A phenylalanine, the first of an adjacent pair on a helix, is the landmark of this site on a polyhydroxyalkanoic acid system protein from Sphingomonadales. Methionine and isoleucine extend the nonpolar patch, with lysines and glycine-containing loops nearby.

Target sequence: MRIAIPHELTREEVRRRMAGSSDQLKDYVPGGMADVETDWPNEDRMRLSVAAMGQEVTGHVDIEDAQVVFNVTLPPALSFFGPMIEKAIHKGGTKMLDHRSGRVAED

Starting nanobody (VHH): EVQLVESGGGLVQPGRSLTLSCAASGSITSSDPFGWYRQAPGKQRELVAAIHGGSTYYADSVKGRFTISRDNAKNSIYLQMNSLRPEDTALYYCARHEFTEYIIIYWGQGTQVTVSS

Folding the sequences together gives this model.
């Protein structure tokens, strides 16, 4: 699935927020039942893998001048929740990229 | 606060049926997504069936044998399991899903189903 989320930030600020959010994802897993891995093949792409409950969700996030693009691959077992996951990513990403929260904060 | 309590598990012979129940302590609506998951010994937990609104999902291994249903008046989710096989032996979990700006799963404690001669 592909989710594009507009932003009014610099690429550098987007990278900063994404790096902070990926660390929070590792801490935010209820019950400790998910492994989250991220890396940055370049400054404009973050790859991610979330393994939980025998399912692996993979993808990458591309940073552009005016939007961030999430490309996520769901395993077949999670495809039923696909529309709900897409909406959740759009809401969470929109909140993360809100320019009014652009101060350096613990988020 | 949402709590989930599964019941209805047990030991049954192959080919028999069981009905699992999941009682939610909080209010539920038809828009609340629920799933039944199972975990066999040495295996990873897997989604068996899910329900959201009028739509349902079944894993291929149980399609045609299992039926998920919801009774909102009783705040309950059910899994009817027919034609049980030894491969269906597992700890079965009810799960409530939330898809807001966060993705959250609330788990029950599980109910054991053992299918054996």
């Amino acid at each position: 699935m592909r989710i594009a989320i507009p932003h009014e930030l610099t690429r550098e600020e987007v990278r900063r927020r994404m790096a902070g959010s990926s660390d929070q994802l590792k801490d935010y897993v209820p019950g400790g039942m998910a492994d989250v891995e991220t890396d940055w093949p370049n400054e404009d792409r973050m790859r991610l893998s979330v393994a939980a409950m025998g399912q692996e969700v993979t993808g990458h996030v591309d940073i552009e001048d005016a939007q961030v693009v999430f490309n996520v691959t769901l395993p077949p077992a999670l495809s039923f929740f696909g529309p709900m996951i897409e909406k959740a990513i759009h809401k969470g990403g929109t909140k993360m990229l809100d320019h009014r929260s652009g101060r350096v904060a613990e988020d | 606060e949402v709590q989930l309590v599964e019941s209805g598990g047990g030991l049954v012979q192959p080919g028999r049926s069981l009905t699992l129940s999941c009682a939610a302590s909080g209010s539920i609506t038809s828009s609340d997504p629920f799933g039944w998951y199972r975990q066999a010994p040495g295996k990873q937990r897997e989604l068996v069936a899910a329900i959201h609104g009028g739509s349902t999902y079944y894993a291929d291994s149980v399609k045609g044998r299992f039926t998920i249903s919801r009774d909102n008046a009783k705040n309950s989710i059910y899994l009817q399991m027919n034609s049980l096989r030894p491969e269906d032996t597992a700890l079965y979990y009810c799960a409530r899903h939330e898809f807001t700006e966060y993705i959250i799963i609330y788990w029950g404690q599980g109910t054991q189903v053992t299918v054996s001669s």

All structures and changes in binding described here are computed, not measured. Numbering is sequential along each chain rather than by an antibody scheme. Each round mutates the template, the best nanobody so far, which is replaced only when a variant ranks better. Residues belong to the nanobody unless marked as the target's.

How does p.Phe99Leu/p.Glu101His/p.Ile103Leu, all in CDR3, compare with the starting design?

Result: It ranks far worse. In the template, Phe99 lies against target Phe81, Met84 and Ile85, Ile103 meets target Ile85 and Ala88, and Glu101 forms a salt bridge with target Lys95. The variant cannot be placed reliably. Leucine preserves nonpolar character but not shape, which may matter, though no mutation is isolated.

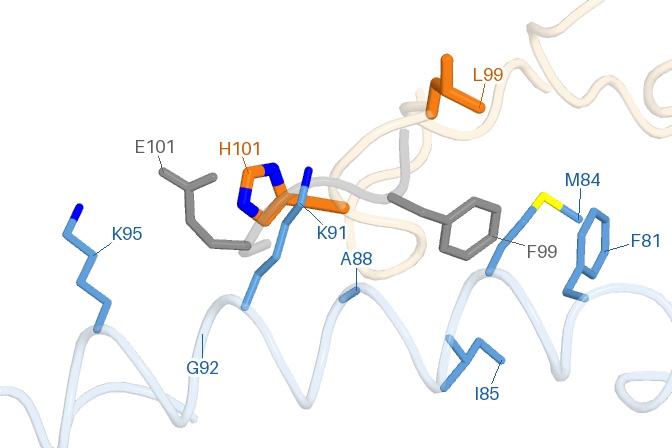
Mutations p.Phe99Leu/p.Glu101His are laid onto the template's pose, old side chains gray and new orange, with target residues including Phe81, Met84 and Lys95 blue. Each close-up shows one of several predicted models, with close polar atoms joined by dashes; the text counts only contacts that most of the models share.

What follows from p.Thr56Ile/p.His97Glu/p.Glu101His?

Result: Predicted affinity decreases. Thr56 in CDR2 only grazes target Phe80, whereas His97 in CDR3 rests on target Phe81. The new binding geometry is uncertain, but a carboxylate beside that ring would plausibly lose water without gaining a partner.

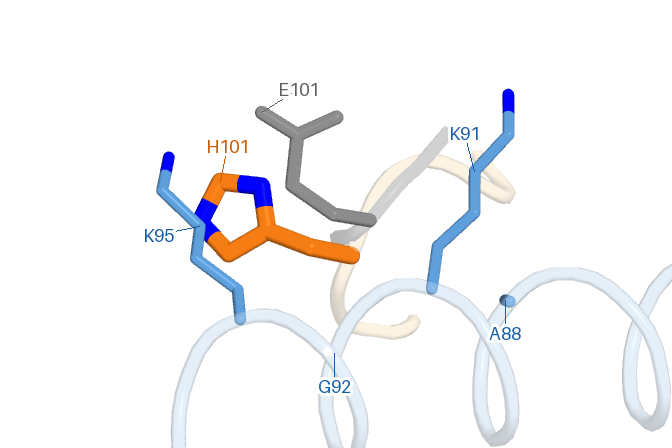
Mutation p.Glu101His is shown near target Lys91 and Lys95.

How does CDR2 respond to p.Ala50Phe/p.Ile51Tyr/p.Thr56Val?

Result: These mutations are expected to hurt. Small Ala50 already reaches target Phe80 and Phe81, while Ile51 and Thr56 merely brush the former. A ring at position 50 may crowd the pair, although no dependable pose confirms this.

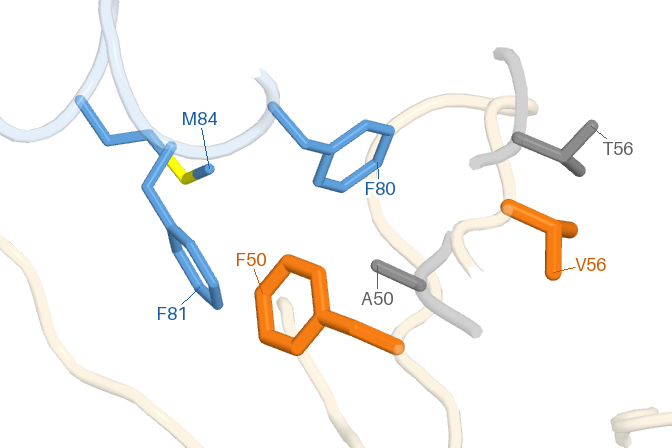
Mutations p.Ala50Phe/p.Thr56Val appear with target Phe80, Phe81 and Met84.

What does p.Pro33Tyr/p.Tyr102Ser do?

Result: The variant ranks better and becomes the template. In CDR1, Tyr33 keeps proline's contacts with target Phe81 and Met84 and adds target Phe80, plausibly because a broad ring suits this aromatic patch. Ser102 gives up the packing against target Tyr28.

The nanobody also shifts. Framework Leu47 reaches target Phe81, and Gln44 meets target Met53 and hydrogen-bonds to the backbone of target Gly54. His52 leaves target Met84, and Phe99 moves to target Lys87, Ala88 and Lys91. Either mutation could contribute.

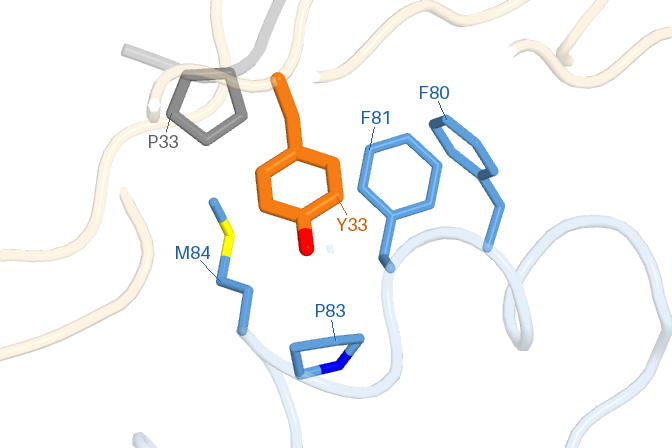
Mutation p.Pro33Tyr is shown with target Phe80, Phe81 and Met84.

Where does p.Tyr33Asn/p.His97Asp/p.Glu101Leu rank?

Result: Far worse than the template. Tyr33 and His97 both cover target Phe81 and Met84, while Glu101 now only skims target Lys91. No trustworthy pose emerges, and trading two rings for short polar groups probably leaves the nonpolar patch poorly matched.

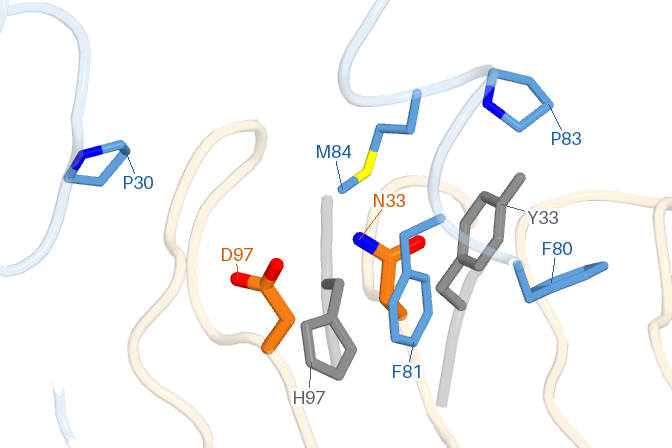
Target Phe80, Phe81 and Met84 accompany p.Tyr33Asn/p.His97Asp.

What is expected of p.Tyr33Thr/p.Ala50Tyr/p.Phe99Glu?

Result: It is predicted to destabilize the complex greatly. The ring over target Phe80, Phe81 and Met84 disappears, and position 50 again gains bulk. Glu99 might seem suited to target Lys87 and Lys91, but the pose is unresolved, and any attraction apparently fails to compensate.

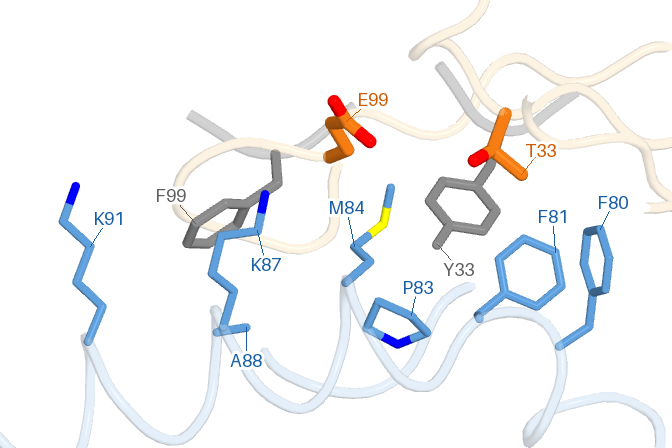
Mutations p.Tyr33Thr/p.Phe99Glu are overlaid on the template's pose, with target Phe80, Met84 and Lys87.

How do the aromatic exchanges p.Tyr33Phe/p.Tyr57Trp fare?

Result: Predicted affinity decreases sharply. Position 33 loses only a hydroxyl, while CDR2's Tyr57, which lies against target Pro76, Ala77 and Phe80, becomes bulkier. The hydroxyl may matter, or tryptophan may not fit; without a reliable pose, both remain possible.

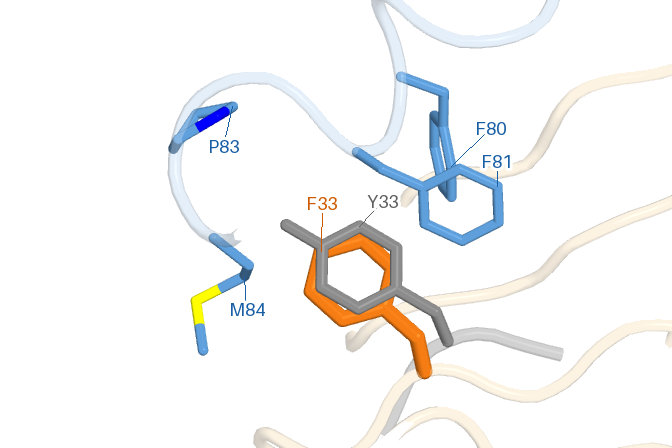
Mutation p.Tyr33Phe appears beside target Phe80, Phe81 and Met84.

What happens with p.Tyr33Pro/p.Glu98Lys?

Result: The design ranks worse. Pro33 loses target Phe80, and Lys98 lacks even glutamate's faint contact with target Met84. The pose shifts, returning His52 and Phe99 to that methionine as at the start. Since Ser102 remains, position 33 seems the likelier cause of the earlier repositioning.

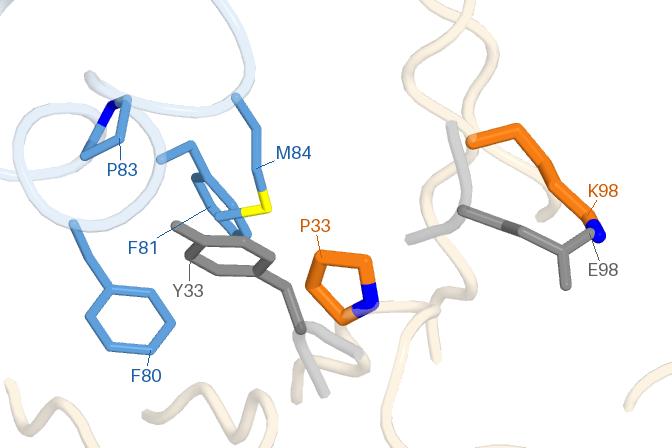
Mutations p.Tyr33Pro/p.Glu98Lys are drawn with target Phe80, Phe81 and Met84.

What is the effect of p.Ser55Gly/p.Ile104Thr?

Result: Predicted affinity is about unchanged, and the template stays. Gly55 loosens serine's contact with target Phe80, while Ile103 gains target Pro30. Position 104 has no lasting contact either way, so neither mutated side chain appears essential.

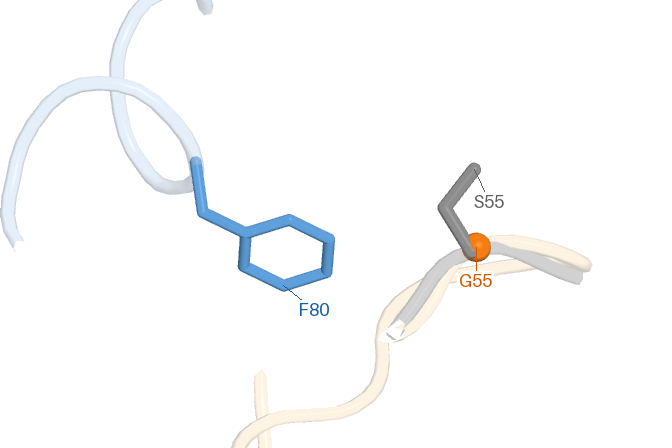
Mutation p.Ser55Gly is shown beside target Phe80.

How does CDR3 take p.His97Phe/p.Glu101Asp/p.Ile105Leu?

Result: The combination is expected to hurt. Phe97 adds target Pro30 to histidine's contacts, Asp101 forms a salt bridge with target Lys91, and position 105 moves from target Pro30 to Gly31. Tyr57 loses target Pro76, but these contacts do not readily explain the decline.

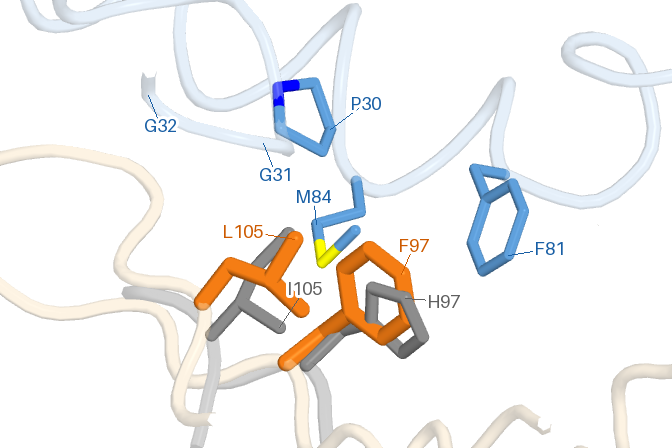
Target Pro30, Gly31 and Phe81 are drawn around p.His97Phe/p.Ile105Leu.

And how does it take p.Phe99Ile/p.Glu101Tyr/p.Ile105Val?

Result: Predicted affinity increases, and all three mutations enter the template. Ile99 keeps target Lys87 and Ala88 and exchanges target Lys91 for Met84. Tyr101 lies against target Lys91 and Lys95, whose long carbon chains can suit a ring, and makes a backbone hydrogen bond to target Tyr28. Val105 leaves target Pro30 and only grazes target Gly31 and Gly32.

Elsewhere, Tyr37 reaches target Gly31, Ser102 meets target Tyr28, and Ile103 hydrogen-bonds backbone to backbone with target Asp27. The gain may reflect a better-seated loop as a whole.

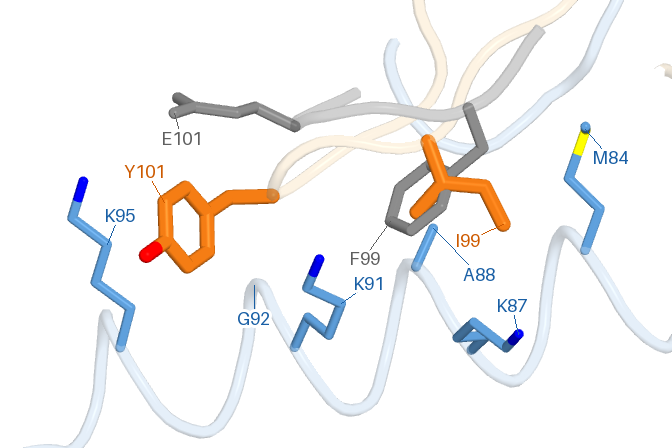
Mutations p.Phe99Ile/p.Glu101Tyr appear with target Met84, Lys87, Lys91 and Lys95.

What comes of p.Tyr33Thr/p.Ile99Phe/p.Ser102Tyr?

Result: This variant ranks far worse. Thr33 misses target Phe80, Phe99 returns to target Phe81, Met84 and Ile85, and Tyr102 keeps target Tyr28 but loses target Asp27. The pose shifts and Gln44's hydrogen bond breaks, suggesting a retreat toward the starting arrangement.

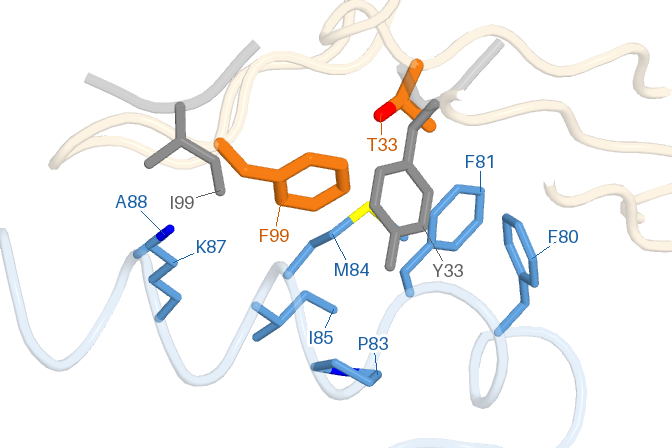
Mutations p.Tyr33Thr/p.Ile99Phe are shown with target Phe80, Phe81, Met84 and Ile85.

How does p.Tyr33Met/p.Ile51Asn/p.Tyr57Leu compare?

Result: A large decrease in affinity is predicted. Met33 touches the same residues as tyrosine, Asn51 stays peripheral, and Leu57 swaps target Ala77 for Phe81. Ala50 loses that phenylalanine and Gln44 loses its hydrogen bond, so similar local contacts may conceal a poorer overall fit.

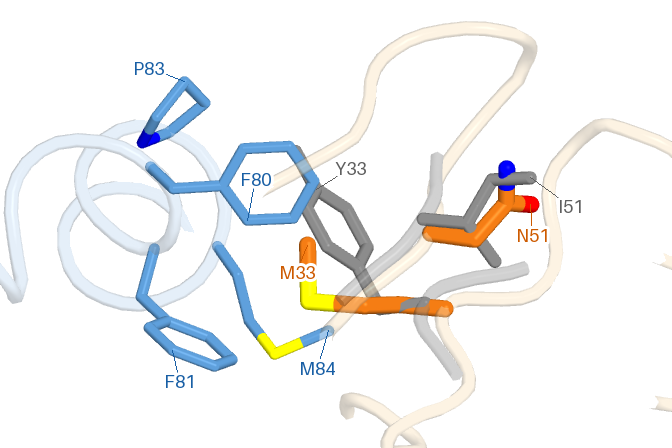
Target Phe80, Phe81 and Met84 appear with p.Tyr33Met/p.Ile51Asn.

What does p.Tyr57Gly/p.Ile99Leu/p.Ile103Ala do to the complex?

Result: It is predicted to destabilize it severely. In the template, Ile103 spans target Tyr28, Pro30, Met84, Ile85 and Ala88, a space alanine probably cannot fill. Positions 57 and 99 also change their packing groups, however, and no credible pose separates the effects.

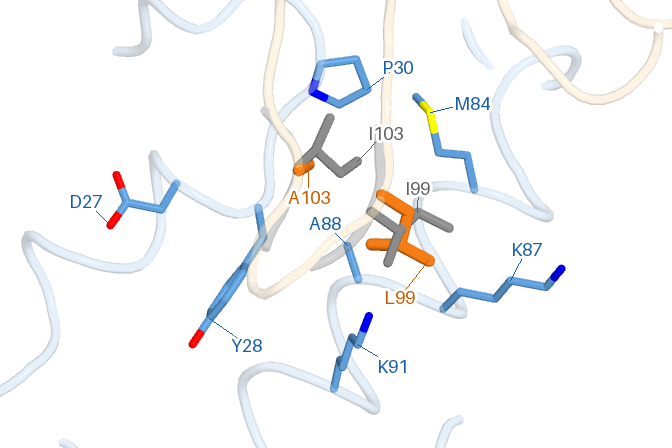
Mutations p.Ile99Leu/p.Ile103Ala are drawn with target Tyr28, Pro30, Met84 and Ala88.

Where does p.Ser31Thr/p.His52Arg/p.Tyr57Ser rank?

Result: It ranks better and is carried forward as the template. Position 31 stays off the target, Arg52 lies against target Phe80 as histidine does, and Ser57 keeps that ring while releasing target Ala77. Gln44 regains target Met53, and Ile103 loses target Pro30. Arginine's flat, charged end can pair favorably with an aromatic face, but the contacts alone do not establish why this set is expected to help.

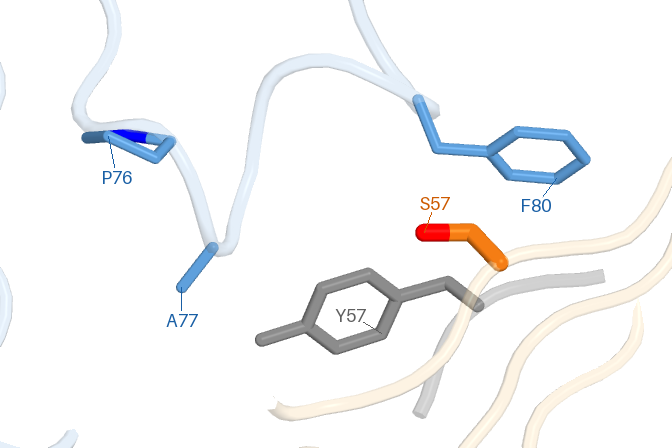
Mutation p.Tyr57Ser is shown with target Pro76, Ala77 and Phe80.

What follows from p.Tyr33Ile/p.Tyr101Phe?

Result: The pair is expected to hurt greatly. Branched isoleucine replaces the ring over target Phe80, Phe81 and Met84, while position 101, beside target Lys91 and Lys95, loses its hydroxyl. The variant's placement is uncertain; earlier rounds point toward position 33 without clearing position 101.

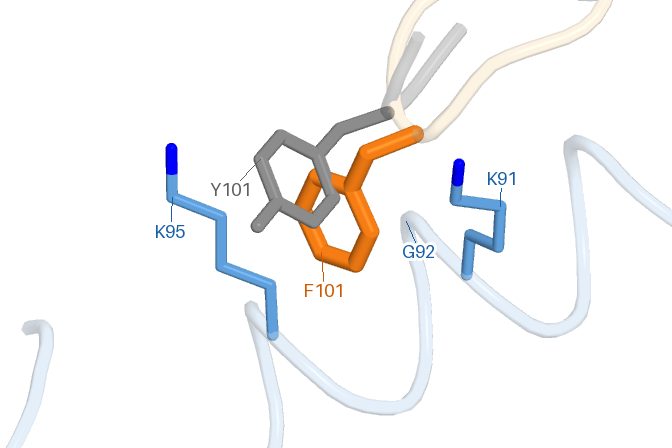
Mutation p.Tyr101Phe is laid onto the template's pose near target Lys91, Gly92 and Lys95.

How does p.Tyr33Pro/p.Tyr101Glu/p.Ser102Gly fare?

Result: Predicted affinity decreases steeply. Pro33 retains only target Met84, and Gly102 has just a light hold on target Asp27 and Tyr28. Glu101 keeps the backbone hydrogen bond and forms a salt bridge with target Lys95, but loses target Lys91. The charge pair apparently cannot offset the lost packing.

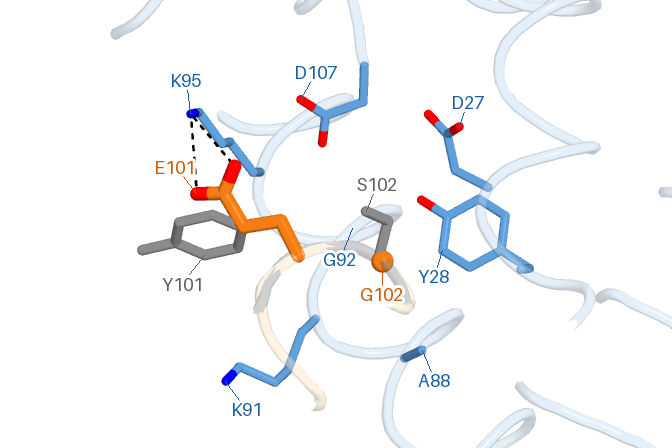
Mutations p.Tyr101Glu/p.Ser102Gly appear with target Asp27, Tyr28, Lys91 and Lys95.

What is the effect of p.Ile51Met/p.Thr56Phe/p.Thr100Tyr?

Result: The design ranks worse. Before and after, positions 51 and 56 only skim target Phe80, and position 100 only skims target Lys91. The added bulk brings no new packing, and the contacts leave the decline unexplained.

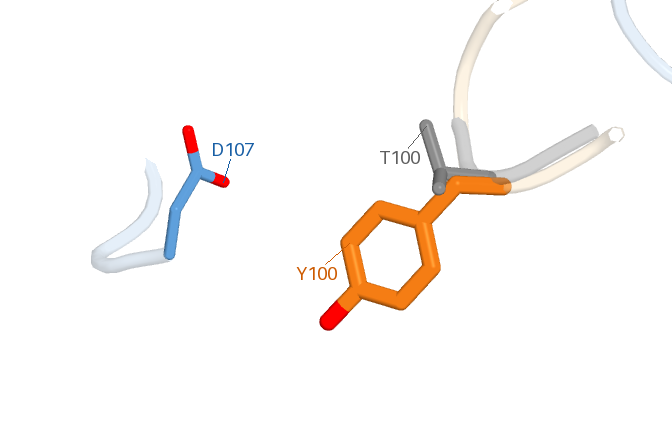
Mutation p.Thr100Tyr is shown with target Asp107.

The best design overall carries p.Ser31Thr/p.Pro33Tyr/p.His52Arg/p.Tyr57Ser/p.Phe99Ile/p.Glu101Tyr/p.Tyr102Ser/p.Ile105Val. It ranks far better than the start, and its interface is predicted with confidence.

Final nanobody: EVQLVESGGGLVQPGRSLTLSCAASGSITSTDYFGWYRQAPGKQRELVAAIRGGSTSYADSVKGRFTISRDNAKNSIYLQMNSLRPEDTALYYCARHEITYSIIVYWGQGTQVTVSS

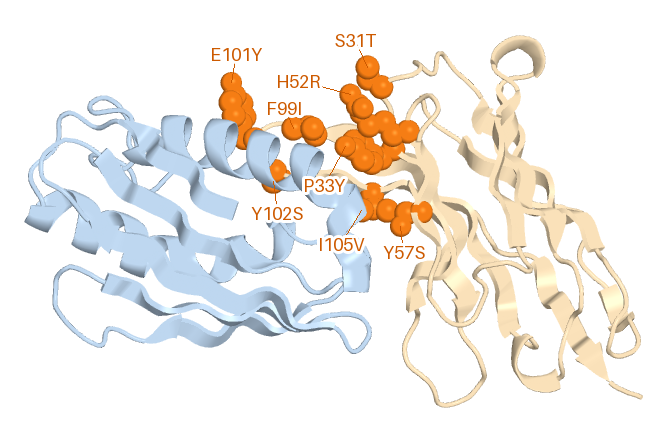
The final complex shows the target in pale blue and the nanobody in pale orange, with side chains that differ from the start as orange spheres.

For this target, the predictions favor close coverage of its Phe80, Phe81 and Met84. Tyrosine at nanobody position 33 touches all three, and every variant replacing it ranks worse, though always alongside other mutations. Around it, the favored arrangement has small Ala50, His97, and Arg52 together with Ser57.

In CDR3, the predictions favor branched nonpolar Ile99 and Ile103 against the helix, Tyr101 along target Lys91 and Lys95, and small Ser102 beside the backbone hydrogen bonds to target Asp27 and Tyr28. Framework Tyr37, Gln44 and Trp107 engage the target's loops. The predictions disfavor combinations that put rings at position 50, acids at 97 or alanine at 103, add bulk at the margins, or give up packing for a salt bridge.